# Designing a minibinder against a DUF503 domain-containing protein

The target was a DUF503 domain-containing protein from Cellvibrionaceae.

Target sequence: MHLAILTLTFRLHGCSSLKEKRHRISGIKEKFSRVTSVAGCESHYHDSWQMCELSFVAISTTRKTVESSLTTIVNYAEKEMDAELLDHKMEWI

Starting minibinder: RFLSEEEEEEEELEELMERLEAAFEVFASRYGERQRRALRRARDVLVPRGSKDLEAPVENLIKLFLKFDEAASPPGARLSEAEIRAIVLQ

This is the structural model for those sequences.
């Protein structure tokens, strides 16, 4: 069994409300809630509309499946969001 | 009134977190210490204590248990989705 945690840190340039923040991050949450394992939660910056941290967990019998699942999320975060990806970290348990 | 509504929401969250902790212990009791430690780390990420959401923690824990059971349990010892939901929703 292989388990990894992906943590993504975003800057949401010009975001000025909770509703707008939720709108900008809903796509990545919806897209990956079914594919990898469980949808992430906002783990930091709850009192900021311009910063967001999302975490995702992937579990498989195959390490390559875990790695590819989380890499796909990173690629989406870099290319498809109205947000700047500042950092990403993958932690193997 | 505003404070009363916040206090009710905080009590609901606390009760929910206590129930999710109990559910975790029931599910985790099926595994050895190394696997329990990994499961606990993943739970702490997906079900943080400071959450103000009443729905996402439950769904996240169910999904975690489903995936963990699939990856860590032998085929003959796997739980059904209904069994996993029963552990979390009780």
């Amino acid at each position: 069994m292989h388990l990894a945690i992906l943590t993504l840190t975003f800057r949401l340039h010009g975001c000025s409300s909770l509703k707008e923040k939720r709108h900008r991050i809903s796509g990545i949450k919806e897209k990956f809630s079914r594919v990898t394992s469980v949808a992430g939660c906002e783990s930091h910056y709850h009192d900021s509309w311009q910063m967001c941290e999302l975490s995702f967990v992937a579990i498989s019998t195959t390490r390559k499946t875990v790695e590819s699942s989380l890499t796909t999320i990173v690629n989406y975060a870099e290319k498809e969001m109205d947000a700047e990806l500042l950092d990403h970290k993958m932690e193997w348990i | 009134r505003f404070l009363s509504e916040e206090e009710e929401e905080e009590e609901e969250l606390e009760e929910l977190m206590e129930r999710l902790e109990a559910a975790f212990e029931v599910f985790a009791s099926r595994y050895g210490e190394r696997q329990r430690r990994a499961l606990r780390r993943a739970r702490d990420v997906l079900v943080p204590r400071g959450s103000k959401d009443l729905e996402a923690p439950v769904e996240n824990l169910i999904k975690l248990f489903l995936k963990f059971d699939e990856a860590a349990s032998p085929p003959g010892a796997r739980l059904s989705e209904a069994e996993i939901r029963a552990i979390v929703l009780q």

The structures and binding effects described here, however plausible, were computed and not measured.

## Binder helices against the target's strands

Round 1 tested Ala42→Trp with Lys63→Arg, and the variant was predicted to bind far worse than the starting design. In binder helix 2, Ala42 had rested on target Leu3 and Val57; tryptophan also reached Ala58 and Ile59. In helix 3, Arg63 lost the lysine's hydrogen bond to the target Ser33 backbone. The binder shifted on the target, possibly to accommodate the large ring.

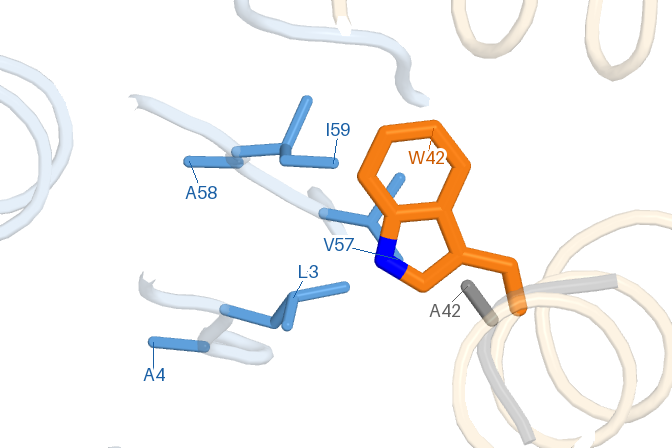
Ala42→Trp beside target Leu3, Val57, Ala58 and Ile59, with the old side chain gray, the new one orange and target residues blue. Each close-up shows one of several predicted models, with close polar atoms joined by dashes; the text follows the consensus of the predictions, so the two can differ.

In round 2, Asn60→Ser with Leu64→Val was a predicted loss for binding. These helix 3 positions only grazed the target, near Gly40 and Ile59 respectively, both before and after being shortened. Such faint contacts did not explain the loss.

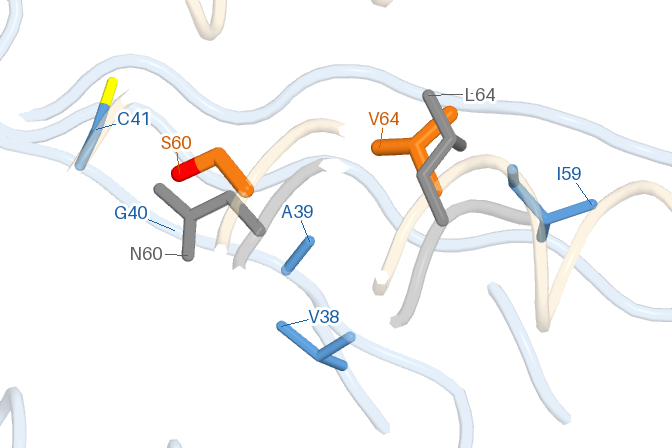
Asn60→Ser and Leu64→Val near target Ala39, Gly40 and Ile59.

Round 3 paired Arg19→Glu with Ala71→Val, with no expected effect on affinity. Position 19, in helix 1, stayed clear of the target. In helix 3, valine extended the alanine's contact with target Ser60 to Met1, Ile59 and Thr61, to no evident advantage. The starting design remained the current lead.

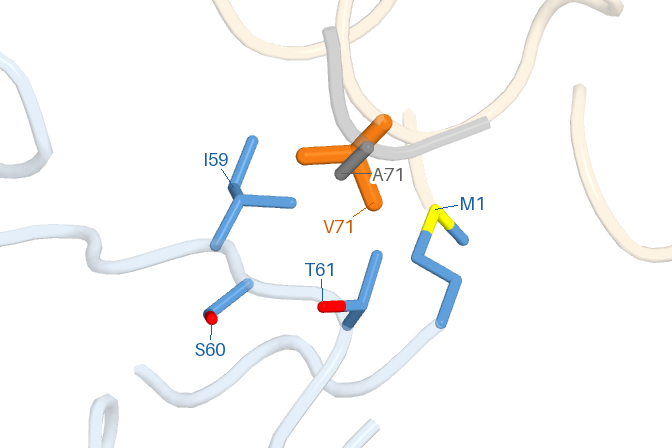
Ala71→Val with target Met1, Ile59, Ser60 and Thr61.

As a result of Arg41→Ala and Lys67→Leu in round 4, predicted affinity increased. In helix 2, Arg41 had touched target Ile5 and Ile93 and formed a salt bridge with Glu91; alanine kept only Ile93. In helix 3, Lys67 had lain against target Thr36, Ser37 and Ile59, whereas leucine covered Ser37, Val38, Ala39 and Ile59. Binder Lys63 also gained a hydrogen bond to the target Val38 backbone.

Leucine plausibly suited this largely nonpolar patch because it could be buried without stripping water from a charge, although the two substitutions were not separated. Both were carried into the new lead.

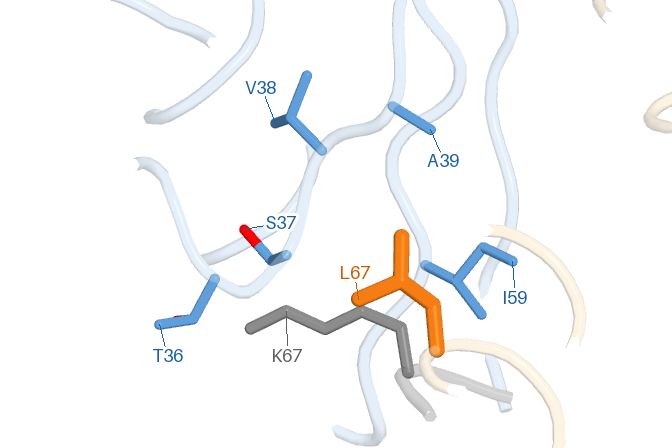
Lys67→Leu with target Thr36, Ser37, Val38, Ala39 and Ile59.

## Helix 3 and the target backbone

Round 5 introduced Pro48→Thr and Leu64→Phe, and this variant was predicted to bind worse than the current lead. Binder loop position 48 lost its light contact with target Glu42 and Ser43. Leu64 had only brushed target Ile59, while phenylalanine packed against Leu3, Val57 and Ile59. Crowding by the ring, or a looser loop without proline, may have outweighed the added contact.

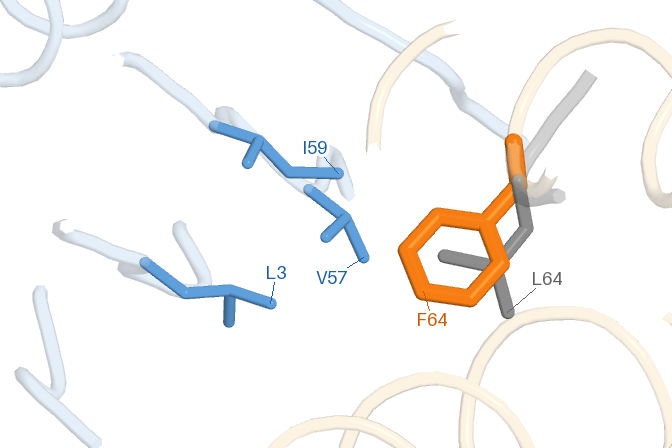
Leu64→Phe with target Leu3, Val57 and Ile59.

In round 6, Lys52→Gln with Lys63→Tyr was binding-neutral in the prediction and was not retained. Binder loop position 52 made no lasting contact in either form. Lys63 had hydrogen-bonded to the backbone of target Ser33 and Val38. Tyrosine bonded to the Val35 backbone instead, kept the contact with Ala39 and added Arg34. A positive charge therefore seemed dispensable here.

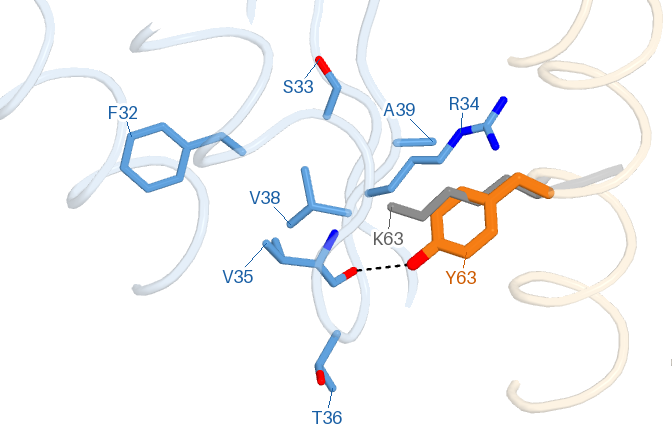
Lys63→Tyr with target Ser33, Arg34, Val35, Val38 and Ala39.

## The patch around target Ile93

Round 7 combined Ala41→Phe with Asn60→Leu, and the expected effect on affinity was detrimental. Phenylalanine added target Ile5 to the alanine's contact with Ile93, while Leu60, like asparagine, only skimmed target Gly40 and Cys41. The contacts offered no clear cause.

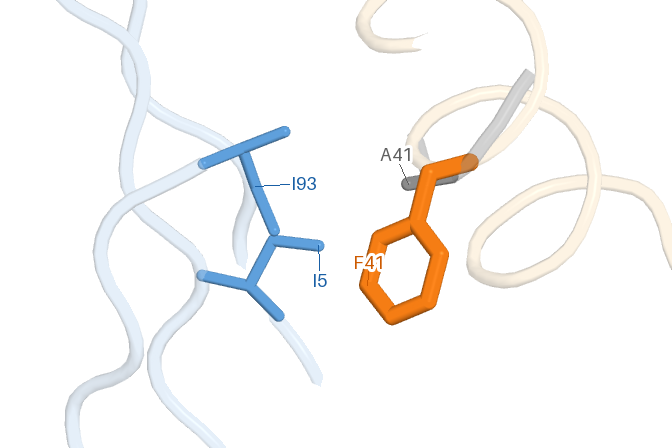
Ala41→Phe with target Ile5 and Ile93.

With Ala41→Val and Ala72→His in round 8, computed affinity decreased. Position 41 still touched target Ile93, and position 72, in helix 3, still touched target Met1. Neither larger residue found a new partner. Together with round 7, this suggested that position 41 had little use for extra bulk, although a second substitution clouded each comparison.

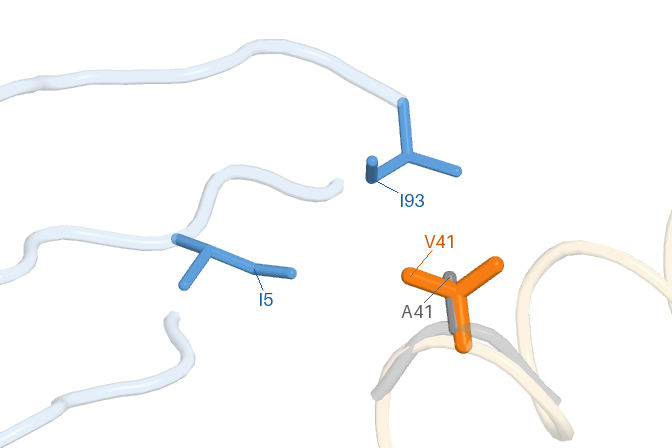
Ala41→Val with target Ile5 and Ile93.

Round 9 made Ala38→Tyr and Ala71→Tyr, giving a variant predicted to bind far worse. In helix 2, Ala38 had sat just within reach of target Met1, Leu3 and Ile93; tyrosine pressed against Met1 and Ile93. Tyr71 added target Ser37 to Ile59 and Ser60. Meanwhile binder Phe68 lost target Leu3, so the new rings may have disturbed the existing packing.

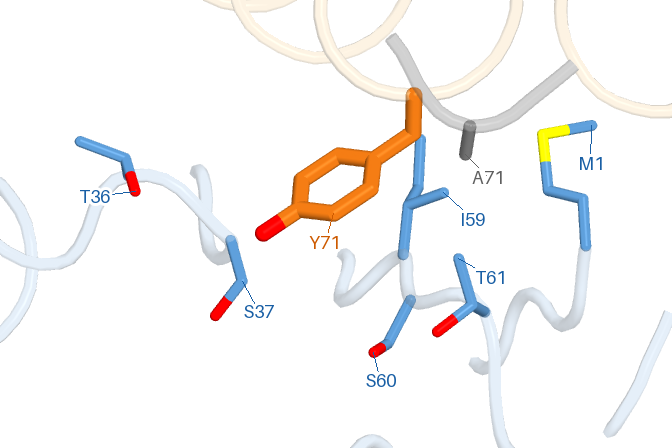
Ala71→Tyr with target Ser37, Ile59 and Ser60.

## The surface around target Val57 and Ile59

In round 10, Leu46→Ile with Leu67→Lys was a large predicted loss for binding. In helix 2, isoleucine kept target Ala39, Cys41 and Val57 but lost Gly40. The restored lysine hydrogen-bonded to the target Thr36 backbone and still touched Ser37, but gave up Val38, Ala39 and Ile59. Binder Lys63 also lost its bond to target Val38. This supported a nonpolar preference at position 67, though Ile46 may have shared the cost.

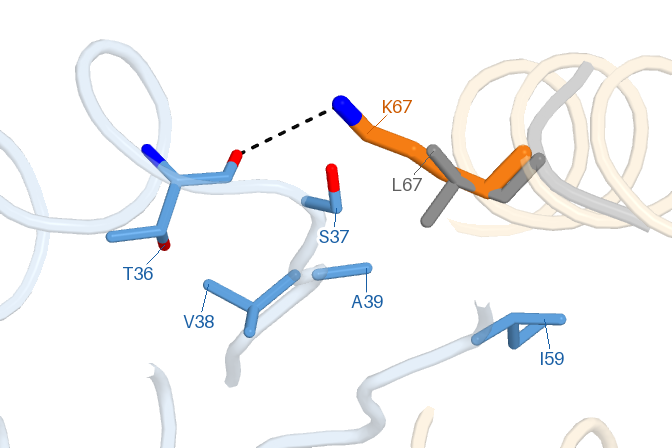
Leu67→Lys with target Thr36, Ser37, Val38, Ala39 and Ile59.

Round 11 tried Ala42→Tyr with Lys63→Arg, and the modelled effect on affinity was strongly detrimental. Where alanine had touched only target Val57, tyrosine spread across Leu3 to Ile5, Val57 to Ile59, and Ile93, hydrogen-bonding to the Ala4 and Ala58 backbone. Arg63 bonded to the backbone of target Val35 and Val38. However, binder Ala41, Phe68 and Ala71 lost target Ile93, Leu3 and Ser60, respectively. As in round 1, a ring at position 42 may have displaced its neighbours, but Arg63 was present both times.

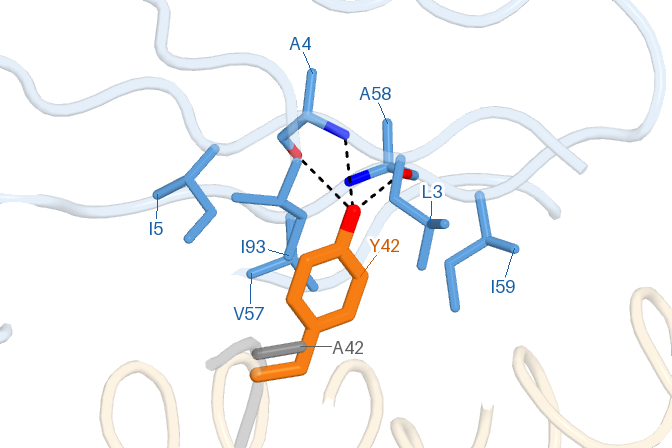
Ala42→Tyr with target Leu3, Ala4, Ile5, Val57, Ala58, Ile59 and Ile93.

Following Ala38→Phe and Leu66→Arg in round 12, predicted affinity fell. Position 66, in helix 3, stayed out of the interface. Phenylalanine firmed up the alanine's faint contacts with target Met1, Leu3 and Ile93, but binder Phe68 again lost Leu3. Both aromatics tried at position 38 thus appeared to compete with Phe68.

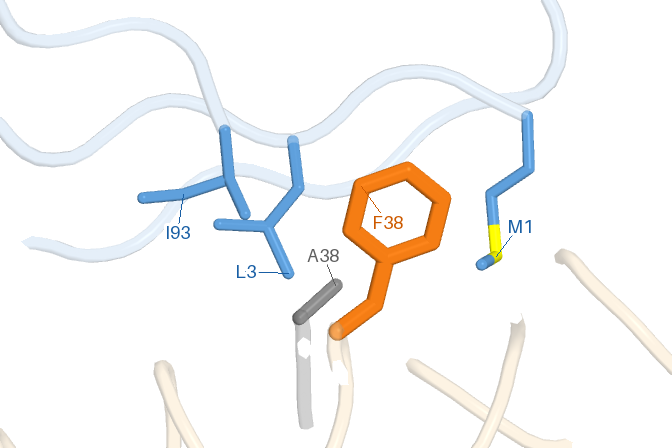
Ala38→Phe with target Met1, Leu3 and Ile93.

The round 13 variant, Lys63→Phe with Phe68→Glu, was expected to bind far worse. Phe63 lay against target Ser33, Arg34 and Ala39, but its ring had no donor to replace the lysine's hydrogen bonds. Phe68, in helix 3, had covered target Met1, Leu3 and Ile59; glutamate scarcely reached Met1 and Ile59, and its charge was a poor match for them. Either change could have been costly.

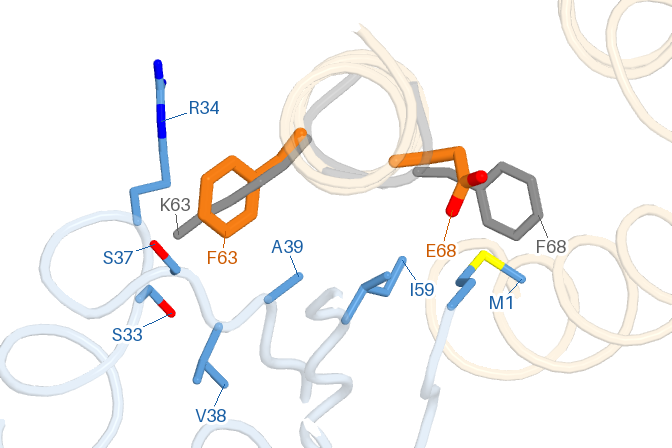
Lys63→Phe and Phe68→Glu with target Met1, Ser33, Arg34, Ala39 and Ile59.

In round 14, Lys63→Met with Ala71→Leu was a large computed loss for binding. Methionine, also unable to donate a side-chain hydrogen bond, made no sustained target contact. Leu71 kept target Ile59 but lost Ser60, while binder Leu67 and Phe68 lost target Val38 and Leu3, respectively. Helix 3 may have been seated less well.

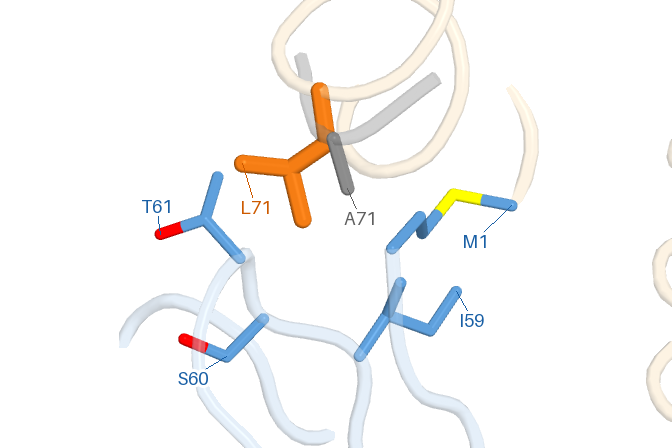
Ala71→Leu near target Met1, Ile59, Ser60 and Thr61.

## The target strand from Val38 to Ser43

Round 15 brought in Arg43→Tyr and Leu67→Ile, and the predicted effect on affinity was beneficial. Position 43, in helix 2, had no stable target contact before or after. Isoleucine kept target Ser37, Val38 and Ile59 but released Ala39. Elsewhere, binder Pro48 and Ser51 gained contact with target His46, and binder Lys63 added a hydrogen bond to the target Val35 backbone. A subtle reseating may explain the gain, which could not be assigned to either substitution alone. This variant became the current lead.

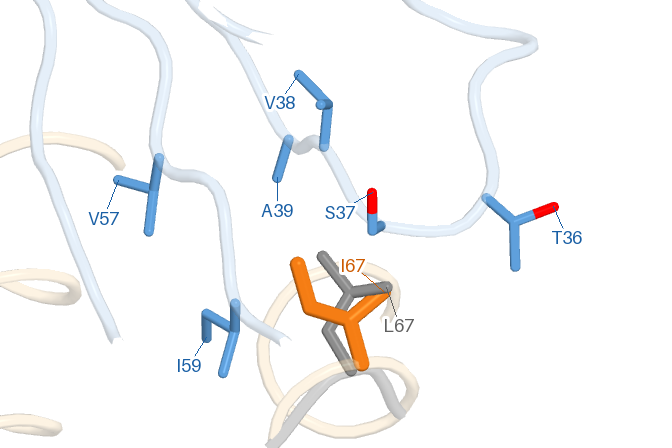
Leu67→Ile with target Ser37, Val38, Ala39 and Ile59.

After Glu59→Gln and Asn60→Thr in round 16, modelled affinity held, and the lead was unchanged. Binder position 59, in helix 3, remained away from the target. Threonine brushed target Gly40 and Cys41, as asparagine had, and also Ala39, consistent with a peripheral role.

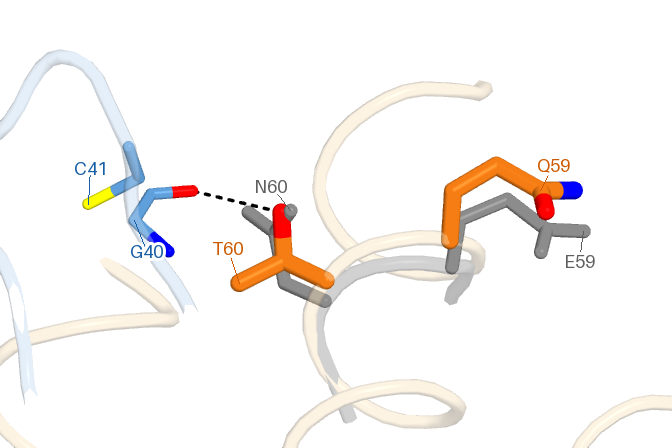
Asn60→Thr and Glu59→Gln, shown with target Gly40 and Cys41.

Round 17 tested Leu46→Glu with Phe68→Tyr, a variant predicted to bind worse. Glutamate lost target Gly40 and brought a charge against Ala39, Cys41 and Val57. Tyrosine preserved the contacts with target Met1, Leu3 and Ile59 but introduced a hydroxyl. Despite small packing gains elsewhere, polar groups on these nonpolar surfaces may have been costly to bury.

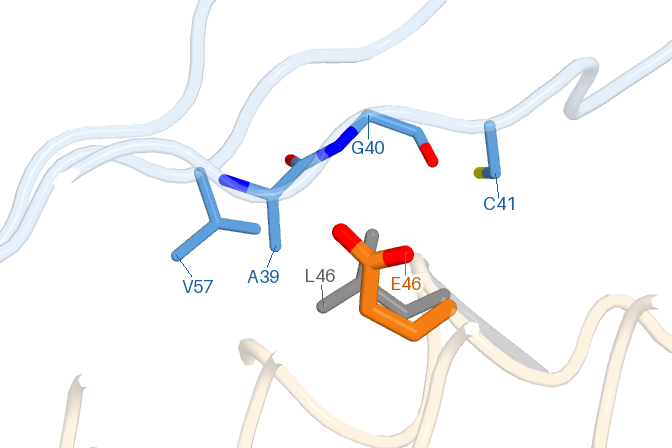
Leu46→Glu with target Ala39, Gly40, Cys41 and Val57.

## What the target favored

The best design came from round 15 and differed from the start by Arg41→Ala, Arg43→Tyr and Lys67→Ile. It was predicted to bind far better than the starting design, with a confidently modelled interface.

Final minibinder: RFLSEEEEEEEELEELMERLEAAFEVFASRYGERQRRALRAAYDVLVPRGSKDLEAPVENLIKLFLIFDEAASPPGARLSEAEIRAIVLQ

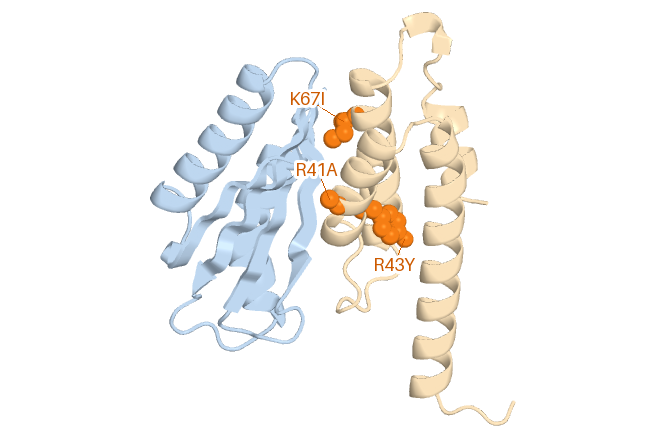
The final complex, with the target pale blue, the binder pale orange and side chains that differ from the start as orange spheres.

Although substitutions were always paired, the predictions favored a consistent arrangement. Binder Leu46, Ile67 and Phe68 provided hydrophobic packing: Leu46 on target Ala39 to Cys41 and Val57, Ile67 on Ser37, Val38 and Ile59, and Phe68 on Met1, Leu3 and Ile59. Binder Val45 covered target Ile5, and loop residues Pro48 and Ser51 met target His46. Position 63 appeared to need a donor that could bond to the target backbone between Ser33 and Val38, as lysine and tyrosine did.

Small side chains were preferred around these anchors, with alanine at binder positions 38, 41 and 42 and alanine or valine at 71. The predictions argued against aromatic rings at those sites, charges at 46, 67 or 68, and a purely nonpolar residue at 63. Added contact was a poor guide on its own, particularly when it came at the expense of the packing between binder Phe68 and target Leu3.